User: The target is a bacterial 4-carboxymuconolactone decarboxylase: MVTRKEFSPRDRSLITITALISTASFEQLQYHMSKAKENGLTKDEVVEAITQLAFYVGWPKAWSAFSAAQEVYKED

The starting binder is a nanobody, numbered sequentially along its chain: QVQLVESGGGLVQPGGSLRLSCAASGSDISFYANGWYRQAPGKQRELVAHIFGAGITDYADSVKGRFTISRDNAKNTVYLQMNSLKPEDTAVYYCNENRMRPGSYEPYLSGRADSWGQGTQVTVSS

In silico complex, binder last:
Amino acid sequence: MVTRKEFSPRDRSLITITALISTASFEQLQYHMSKAKENGLTKDEVVEAITQLAFYVGWPKAWSAFSAAQEVYKED
Amino acid sequence: QVQLVESGGGLVQPGGSLRLSCAASGSDISFYANGWYRQAPGKQRELVAHIFGAGITDYADSVKGRFTISRDNAKNTVYLQMNSLKPEDTAVYYCNENRMRPGSYEPYLSGRADSWGQGTQVTVSS
Repeated sequence: MVTRKEFSPRDRSLITITALISTASFEQLQYHMSKAKENGLTKDEVVEAITQLAFYVGWPKAWSAFSAAQEVYKED
Repeated sequence: QVQLVESGGGLVQPGGSLRLSCAASGSDISFYANGWYRQAPGKQRELVAHIFGAGITDYADSVKGRFTISRDNAKNTVYLQMNSLKPEDTAVYYCNENRMRPGSYEPYLSGRADSWGQGTQVTVSS
């Protein structure tokens, strides 16, 4: 596998979960947020990202994303 | 299972300051809406301040500019810094925690399960 250097796996995961939240694709969100955690996206970074997104995608989507994050990071 | 324990209340002269703390256990405050409420004798419990997300805050008009809500997620603790205290701030102060409900248009008021602390007395003597 060729490692692409423009984006780290963490940054790619952040982009992925951002897209899923924005499109309300919550069925897939928990899985990809788990991958983001494996790739180094911390609990504090996820909370910050979702808070930032809420101002653009609206709070209903943000609360759904917080619910997924709570499940993924419940052990942290 | 969620437990909230307030501390930091006391007697203070007008113009003074107090910092209230609310230590949470059984929940991770990072994912909840937290608030401070107060109740003076013979009055209804009223909102003082809310905090949620990565630090989104809202305040009652009567305390805006004088009180600051904050939280330390690493210590799982919510704070209320109260400056320029007035006799009308005399009350029992309660912290609470509200569940943020997925899909809600009322993010800090959408929860069904509330947890409340037992309260801490603040008295501002004239």

What is the site like?

Reply: It is a helical surface where the target's aromatic F55, W59, W63, F66 and Y73 mix with polar residues such as K43, E48, T51 and Q70. Every structure and binding verdict here is computed, not measured. Each variant is compared with the reference, the best design so far.

User: The starting binder has no reliable pose, so P107 in its CDR3 has no known partner. Is P107→D predicted to be at least as good?

Reply: Yes, and better, so it becomes the reference. D107 makes no lasting contact with the target. Removing a rigid proline may let the loop settle differently, but contacts don't explain the gain.

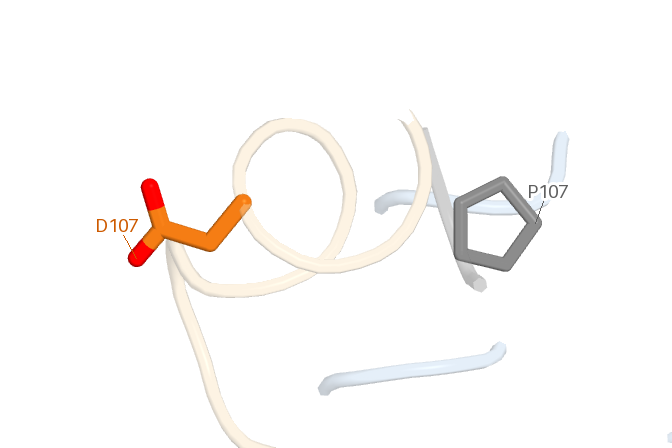
P107→D, with no target residue near enough to draw; close-ups show old side chains gray, new ones orange and target residues blue. Here and below, any dashes link polar atoms that lie close in one sampled model; the text counts only contacts that most of the models share.

User: Do A54→T, G55→S, I56→L and R99→N help or hurt? In CDR2, A54 lies against target E48 and T51, with a backbone hydrogen bond to T51; G55 has no stable partner; I56 meets target T51, F55 and W59. In CDR3, R99 grazes target Q70.

Reply: They are predicted to help, and all carry forward. T54 keeps the backbone bond and hydrogen-bonds to E48, S55 brushes T51 and F55, L56 adds target A54, and N99 hydrogen-bonds to Q70. Binder F52 also gains target F66, and M100 a backbone bond to target S67. Better polar pairing and closer packing may both contribute, but no edit is isolated.

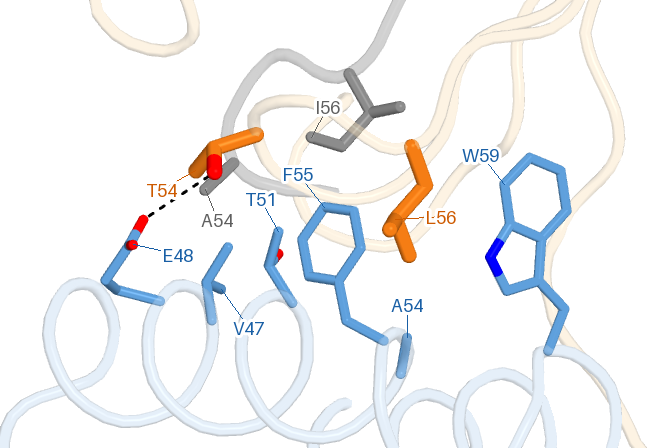
I56→L and A54→T beside target E48, T51, A54, F55 and W59.

User: What affinity change is expected from F31→Y, F52→Y, T54→S and Y108→F? F31, in CDR1, rests on target K43, A69, Q70 and Y73; F52 on W59, W63 and F66; Y108 on W63. T54 bonds to E48 and T51.

Reply: A large predicted decrease, with no dependable pose. The edits look conservative, but new hydroxyls can be costly to bury. Which edit matters is unresolved.

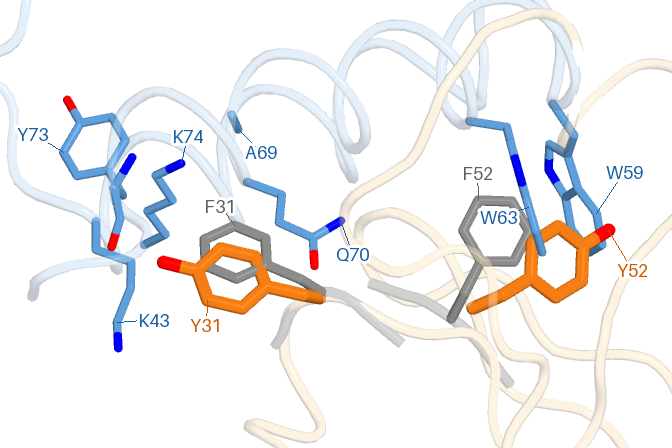
F31→Y and F52→Y with target K43, W59, W63, Q70 and Y73.

User: Binder G53 only skims target T51 and F66. Is G53→Y predicted to match the reference?

Reply: No, it falls far short, and the pose becomes uncertain. There may be no room for a ring here, or the loop may need glycine's backbone freedom.

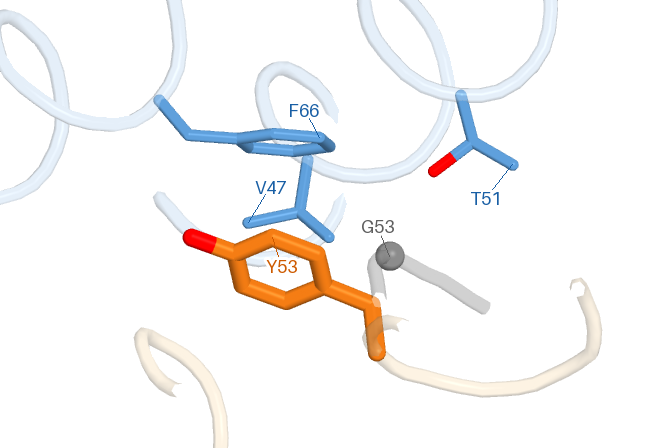
G53→Y near target V47, T51 and F66.

User: Y105 in CDR3 lies against target W59, P60 and W63. Does Y105→N hurt or help?

Reply: It hurts badly in the prediction, leaving no convincing pose. A small amide probably cannot replace tyrosine against those rings.

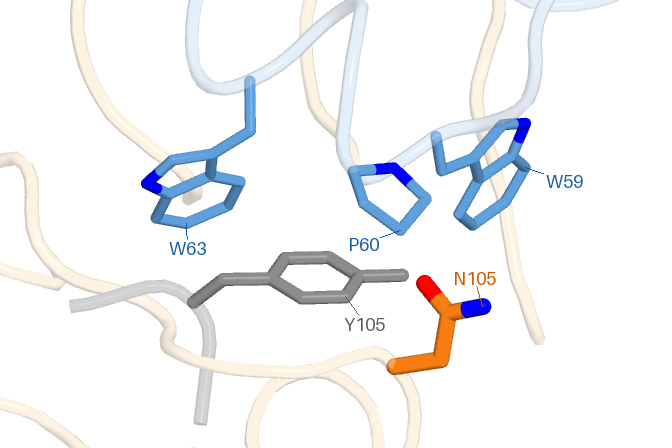
Y105→N beside target W59, P60 and W63.

User: How should affinity change with D28→N, F52→L, D58→N and S104→N? D28 forms a salt bridge with target K43, F52 meets W59, W63 and F66, D58 rests on W59, and S104 hydrogen-bonds to W63.

Reply: A decrease is predicted. L52, N58 and N104 keep their partners, and N104 adds packing on W63, while binder F31 gains target V47 and Y108 gains W59. Neutral N28, however, only grazes K43. The lost salt bridge is a plausible cost, though the other edits could contribute.

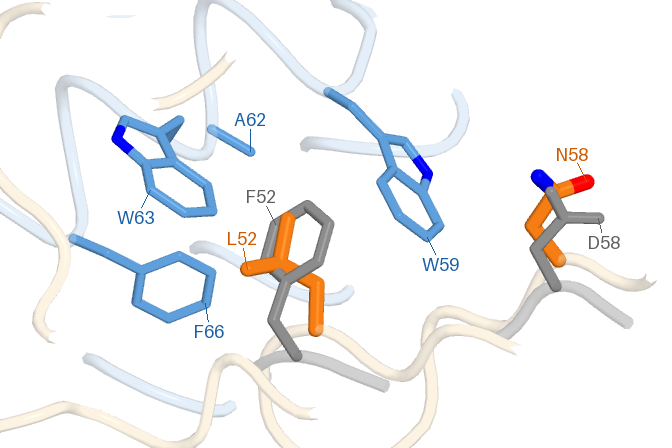
F52→L and D58→N with target W59, A62, W63 and F66.

User: Do D28→Q, F31→Y, D58→K and R101→T together clear the bar? D28 pairs with target K43, F31 sits among K43, A69, Q70 and Y73, D58 touches W59, and R101's backbone bonds to W63.

Reply: No, predicted binding is far weaker, without a credible pose. Removing the charge opposite K43 or reversing that of binder D58 could matter, but neither is tested alone.

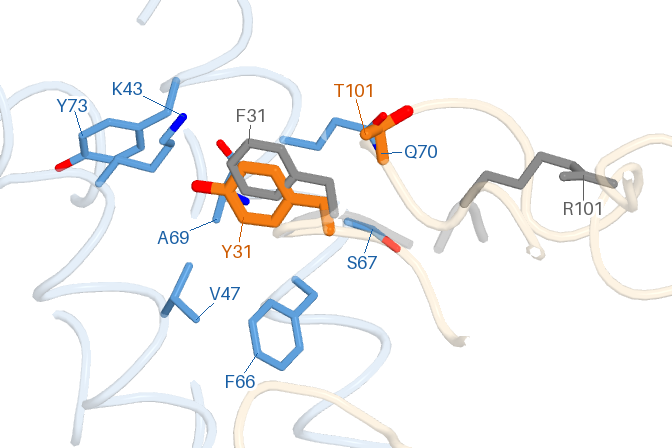
F31→Y and R101→T near target K43, F66, S67, Q70 and Y73.

User: Do F31→V, F52→L, T54→E and Y105→N help or hurt? F31 contacts the target's K43 and Y73 patch, F52 and Y105 both meet W59 and W63, and T54 bonds to E48 and T51.

Reply: They are predicted to hurt greatly, and no pose is reliable. Y105→N is already damaging alone, and E54 would bring a like charge toward target E48.

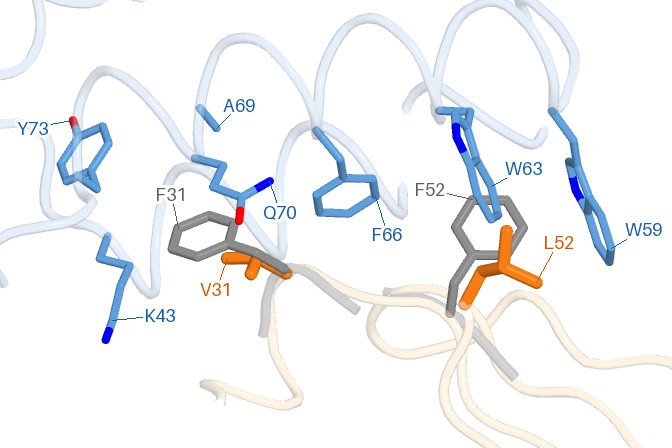
F52→L and F31→V with target K43, W59, W63, F66 and Y73.

User: What is the expected affinity change for F31→V alone, where the ring touches target K43, A69, Q70 and Y73?

Reply: A large predicted decrease, with the pose in doubt. Valine is short and branches next to the backbone, so it may not reach those residues.

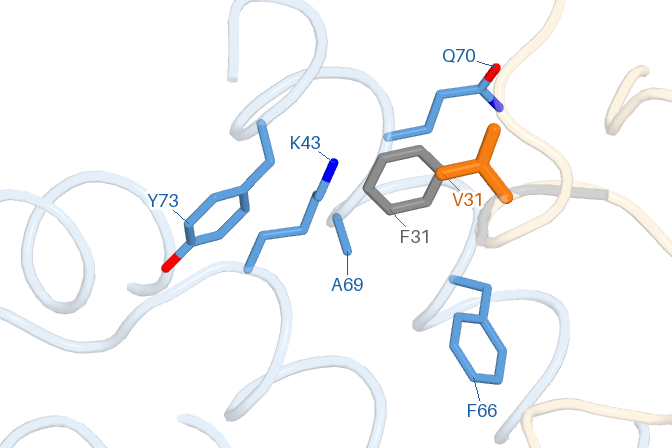
F31→V facing target K43, A69, Q70 and Y73.

User: Binder S30 lightly touches target K43, V47 and F66. Is S30→Q predicted to hold up against the reference?

Reply: Yes, it roughly matches it, so the reference keeps S30. Q30 packs against K43 and V47, binder F31 gains V47 and a backbone bond to Q70, and T54 leans on E48. Extra contacts need not mean a better prediction.

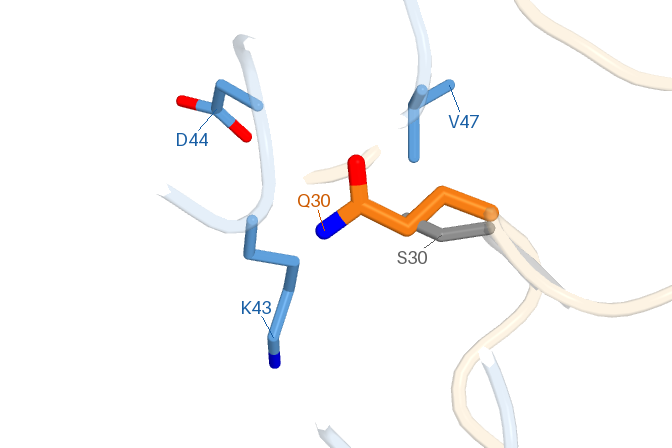
S30→Q near target K43, D44 and V47.

User: Do F31→L, F52→I, M100→P and Y108→G hurt or help? F31 meets target K43, A69, Q70 and Y73. The others all touch W63; F52 and M100 also touch F66, and M100's backbone bonds to S67.

Reply: Together they hurt predicted binding severely, with no trustworthy pose. Proline constrains the backbone and glycine removes a ring from W63, but the blame cannot be assigned.

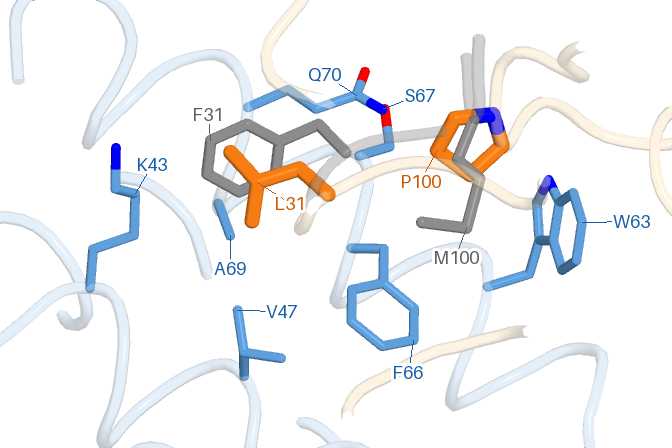
F31→L and M100→P among target K43, W63, F66, S67 and Q70.

User: What affinity change is expected from just F31→L, at that patch of target K43, A69, Q70 and Y73?

Reply: A large predicted increase, making this the new reference. L31 keeps those partners and adds a backbone hydrogen bond to Q70. Binder Y32 gains Q70, F52 gains target A62, and T54 another bond to T51, although earlier bonds from binder N99, M100 and R101 go. Leucine reaches farther than valine yet is less bulky than phenylalanine, which may let the binder seat better. The previous variant hid this benefit.

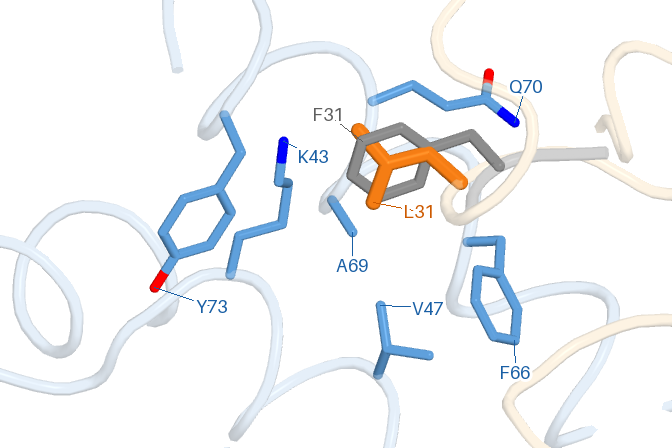
F31→L among target K43, V47, F66, A69, Q70 and Y73.

User: Binder S104 hydrogen-bonds to target W63. Is S104→N predicted to do at least as well as this reference?

Reply: No, it falls short. N104 keeps the bond and packs on W63, and binder R101 regains its backbone bond there. But binder N99 and G103 lose backbone bonds to target Q70 and S64, and P102 leaves S67. The larger side chain probably shifts CDR3.

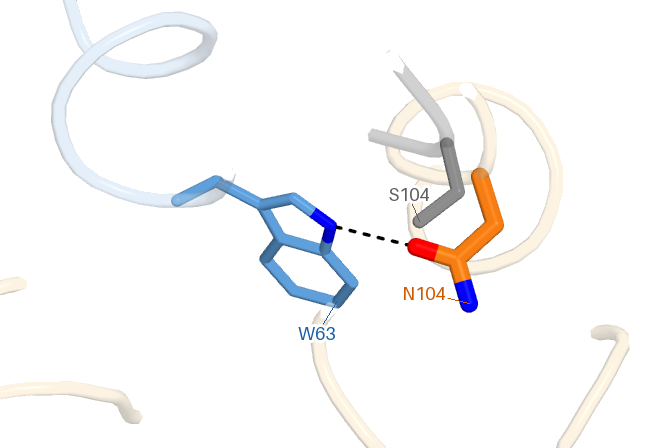
S104→N beside target W63.

User: Binder L56 nestles against target T51, A54, F55 and W59. Does L56→F help or hurt?

Reply: It hurts considerably in the prediction. F56 retains only W59. Binder D28 gains packing on target K43, but F52 loses A62 and F66, and T54 loses a bond to T51. The ring seems too bulky for this hollow and may displace CDR2.

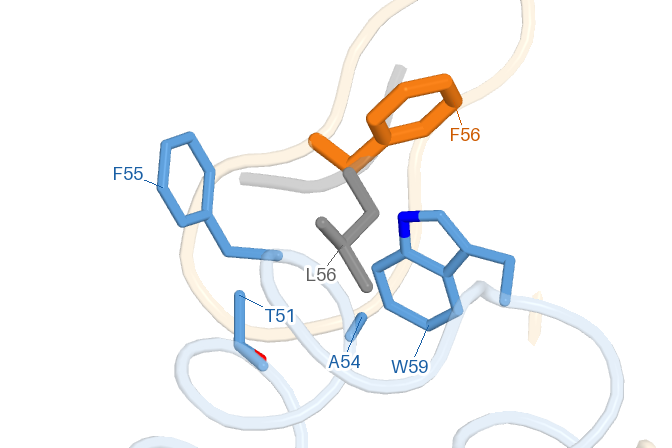
L56→F with target T51, A54, F55 and W59.

User: How is affinity expected to change with Y105→A, given the tyrosine's contacts with target W59, P60 and W63?

Reply: It is predicted to drop sharply. A105 reaches only W63, while binder P102 loses target F26 and S64, and F52 loses A62. The tyrosine probably helps position its neighbours too.

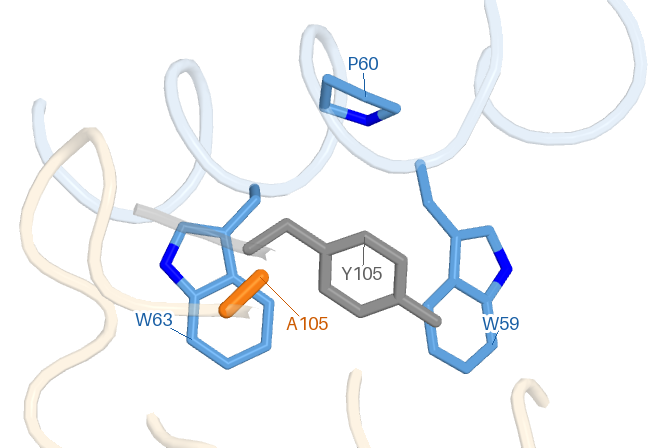
Y105→A beside target W59, P60 and W63.

User: Do F52→L, N99→D, R101→N and S104→A meet the bar? F52 touches target W59, A62, W63 and F66, N99 has a backbone bond to Q70, R101 brushes W63 and S64, and S104 bonds to W63.

Reply: No, predicted binding falls far short. L52 loses A62, D99 and A104 keep only glancing contacts, and binder N98 and P102 lose packing. N101 makes a backbone bond to W63, and binder M100 and Y108 gain contacts, but these apparently don't compensate. No single edit can be blamed.

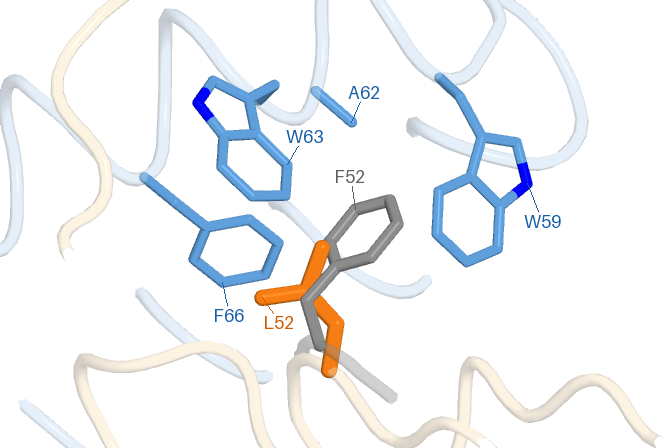
F52→L with target W59, A62, W63 and F66.

User: Binder D58 rests against target W59. Does D58→F hurt or help?

Reply: It is predicted to hurt heavily, leaving no reliable pose. A ring beside tryptophan sounds attractive, but it may crowd the area or remove a useful charge. The contacts don't settle which.

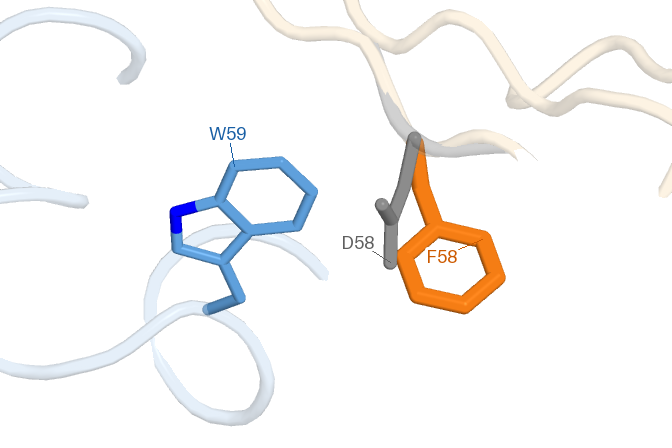
D58→F next to target W59.

User: What affinity change is expected for Y105→F, where the tyrosine covers target W59, P60 and W63?

Reply: A large predicted decrease. F105 keeps the same partners, so contacts offer no explanation. The hydroxyl is the only chemical difference, suggesting that it matters along with the ring.

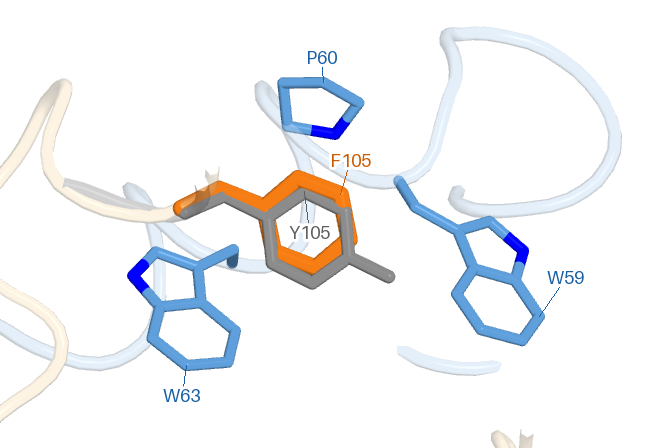
Y105→F against target W59, P60 and W63.

User: Do L31→P, G53→D, L56→I and N99→D match the reference? L31 meets target K43, A69, Q70 and Y73; G53 skims V47, T51 and F66; L56 touches T51, A54, F55 and W59. The backbones of L31 and N99 bond to Q70.

Reply: No, predicted binding is far poorer, with no dependable pose. Proline may distort CDR1, and aspartate may crowd the glycine's spot, but their effects cannot be separated from the rest.

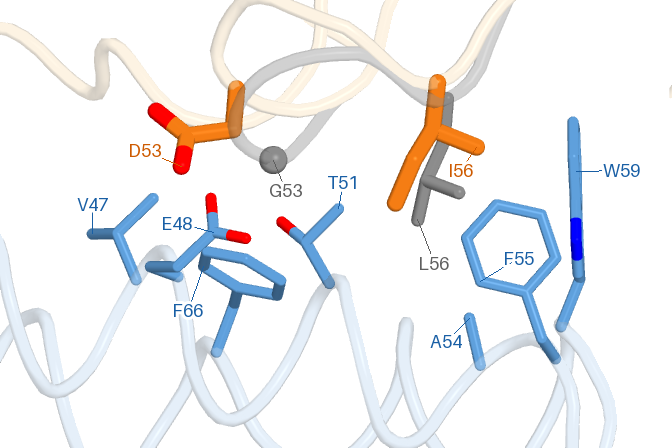
L56→I and G53→D near target V47, T51, A54, F55, W59 and F66.

User: Which design is best overall, and what does this target want?

Reply: The best carries F31→L, A54→T, G55→S, I56→L, R99→N and P107→D. It has a confident modelled interface and far better predicted binding than the start: QVQLVESGGGLVQPGGSLRLSCAASGSDISLYANGWYRQAPGKQRELVAHIFGTSLTDYADSVKGRFTISRDNAKNTVYLQMNSLKPEDTAVYYCNENNMRPGSYEDYLSGRADSWGQGTQVTVSS

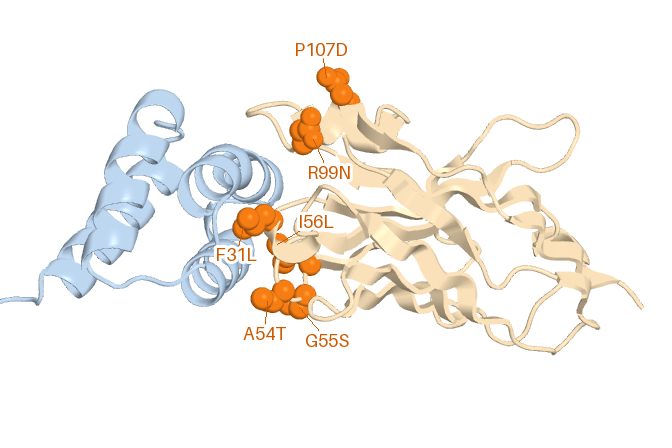
The final complex, with the target pale blue, the binder pale orange and side chains that differ from the start as orange spheres.

The predictions favor hydrophobic cover over the target's W59, W63 and F66, supplied by binder F52, M100, Y105 and Y108, with tyrosine specifically at 105. They favor leucine at binder 31, against target K43, A69, Q70 and Y73, and at binder 56, against target T51, A54, F55 and W59.

Around that core, the favored design has short polar side chains: binder D28 pairs with target K43, T54 bonds to E48 and T51, and S104 bonds to W63, while N99's backbone holds Q70. Support for D28, T54 and N99 comes only from contacts and combined edits.

The predictions argue against rings at binder 53, 56 and 58, valine at 31, asparagine at 104 and every replacement tried for Y105. Side chains that fit their spot appear to count for more than added bulk or extra contacts.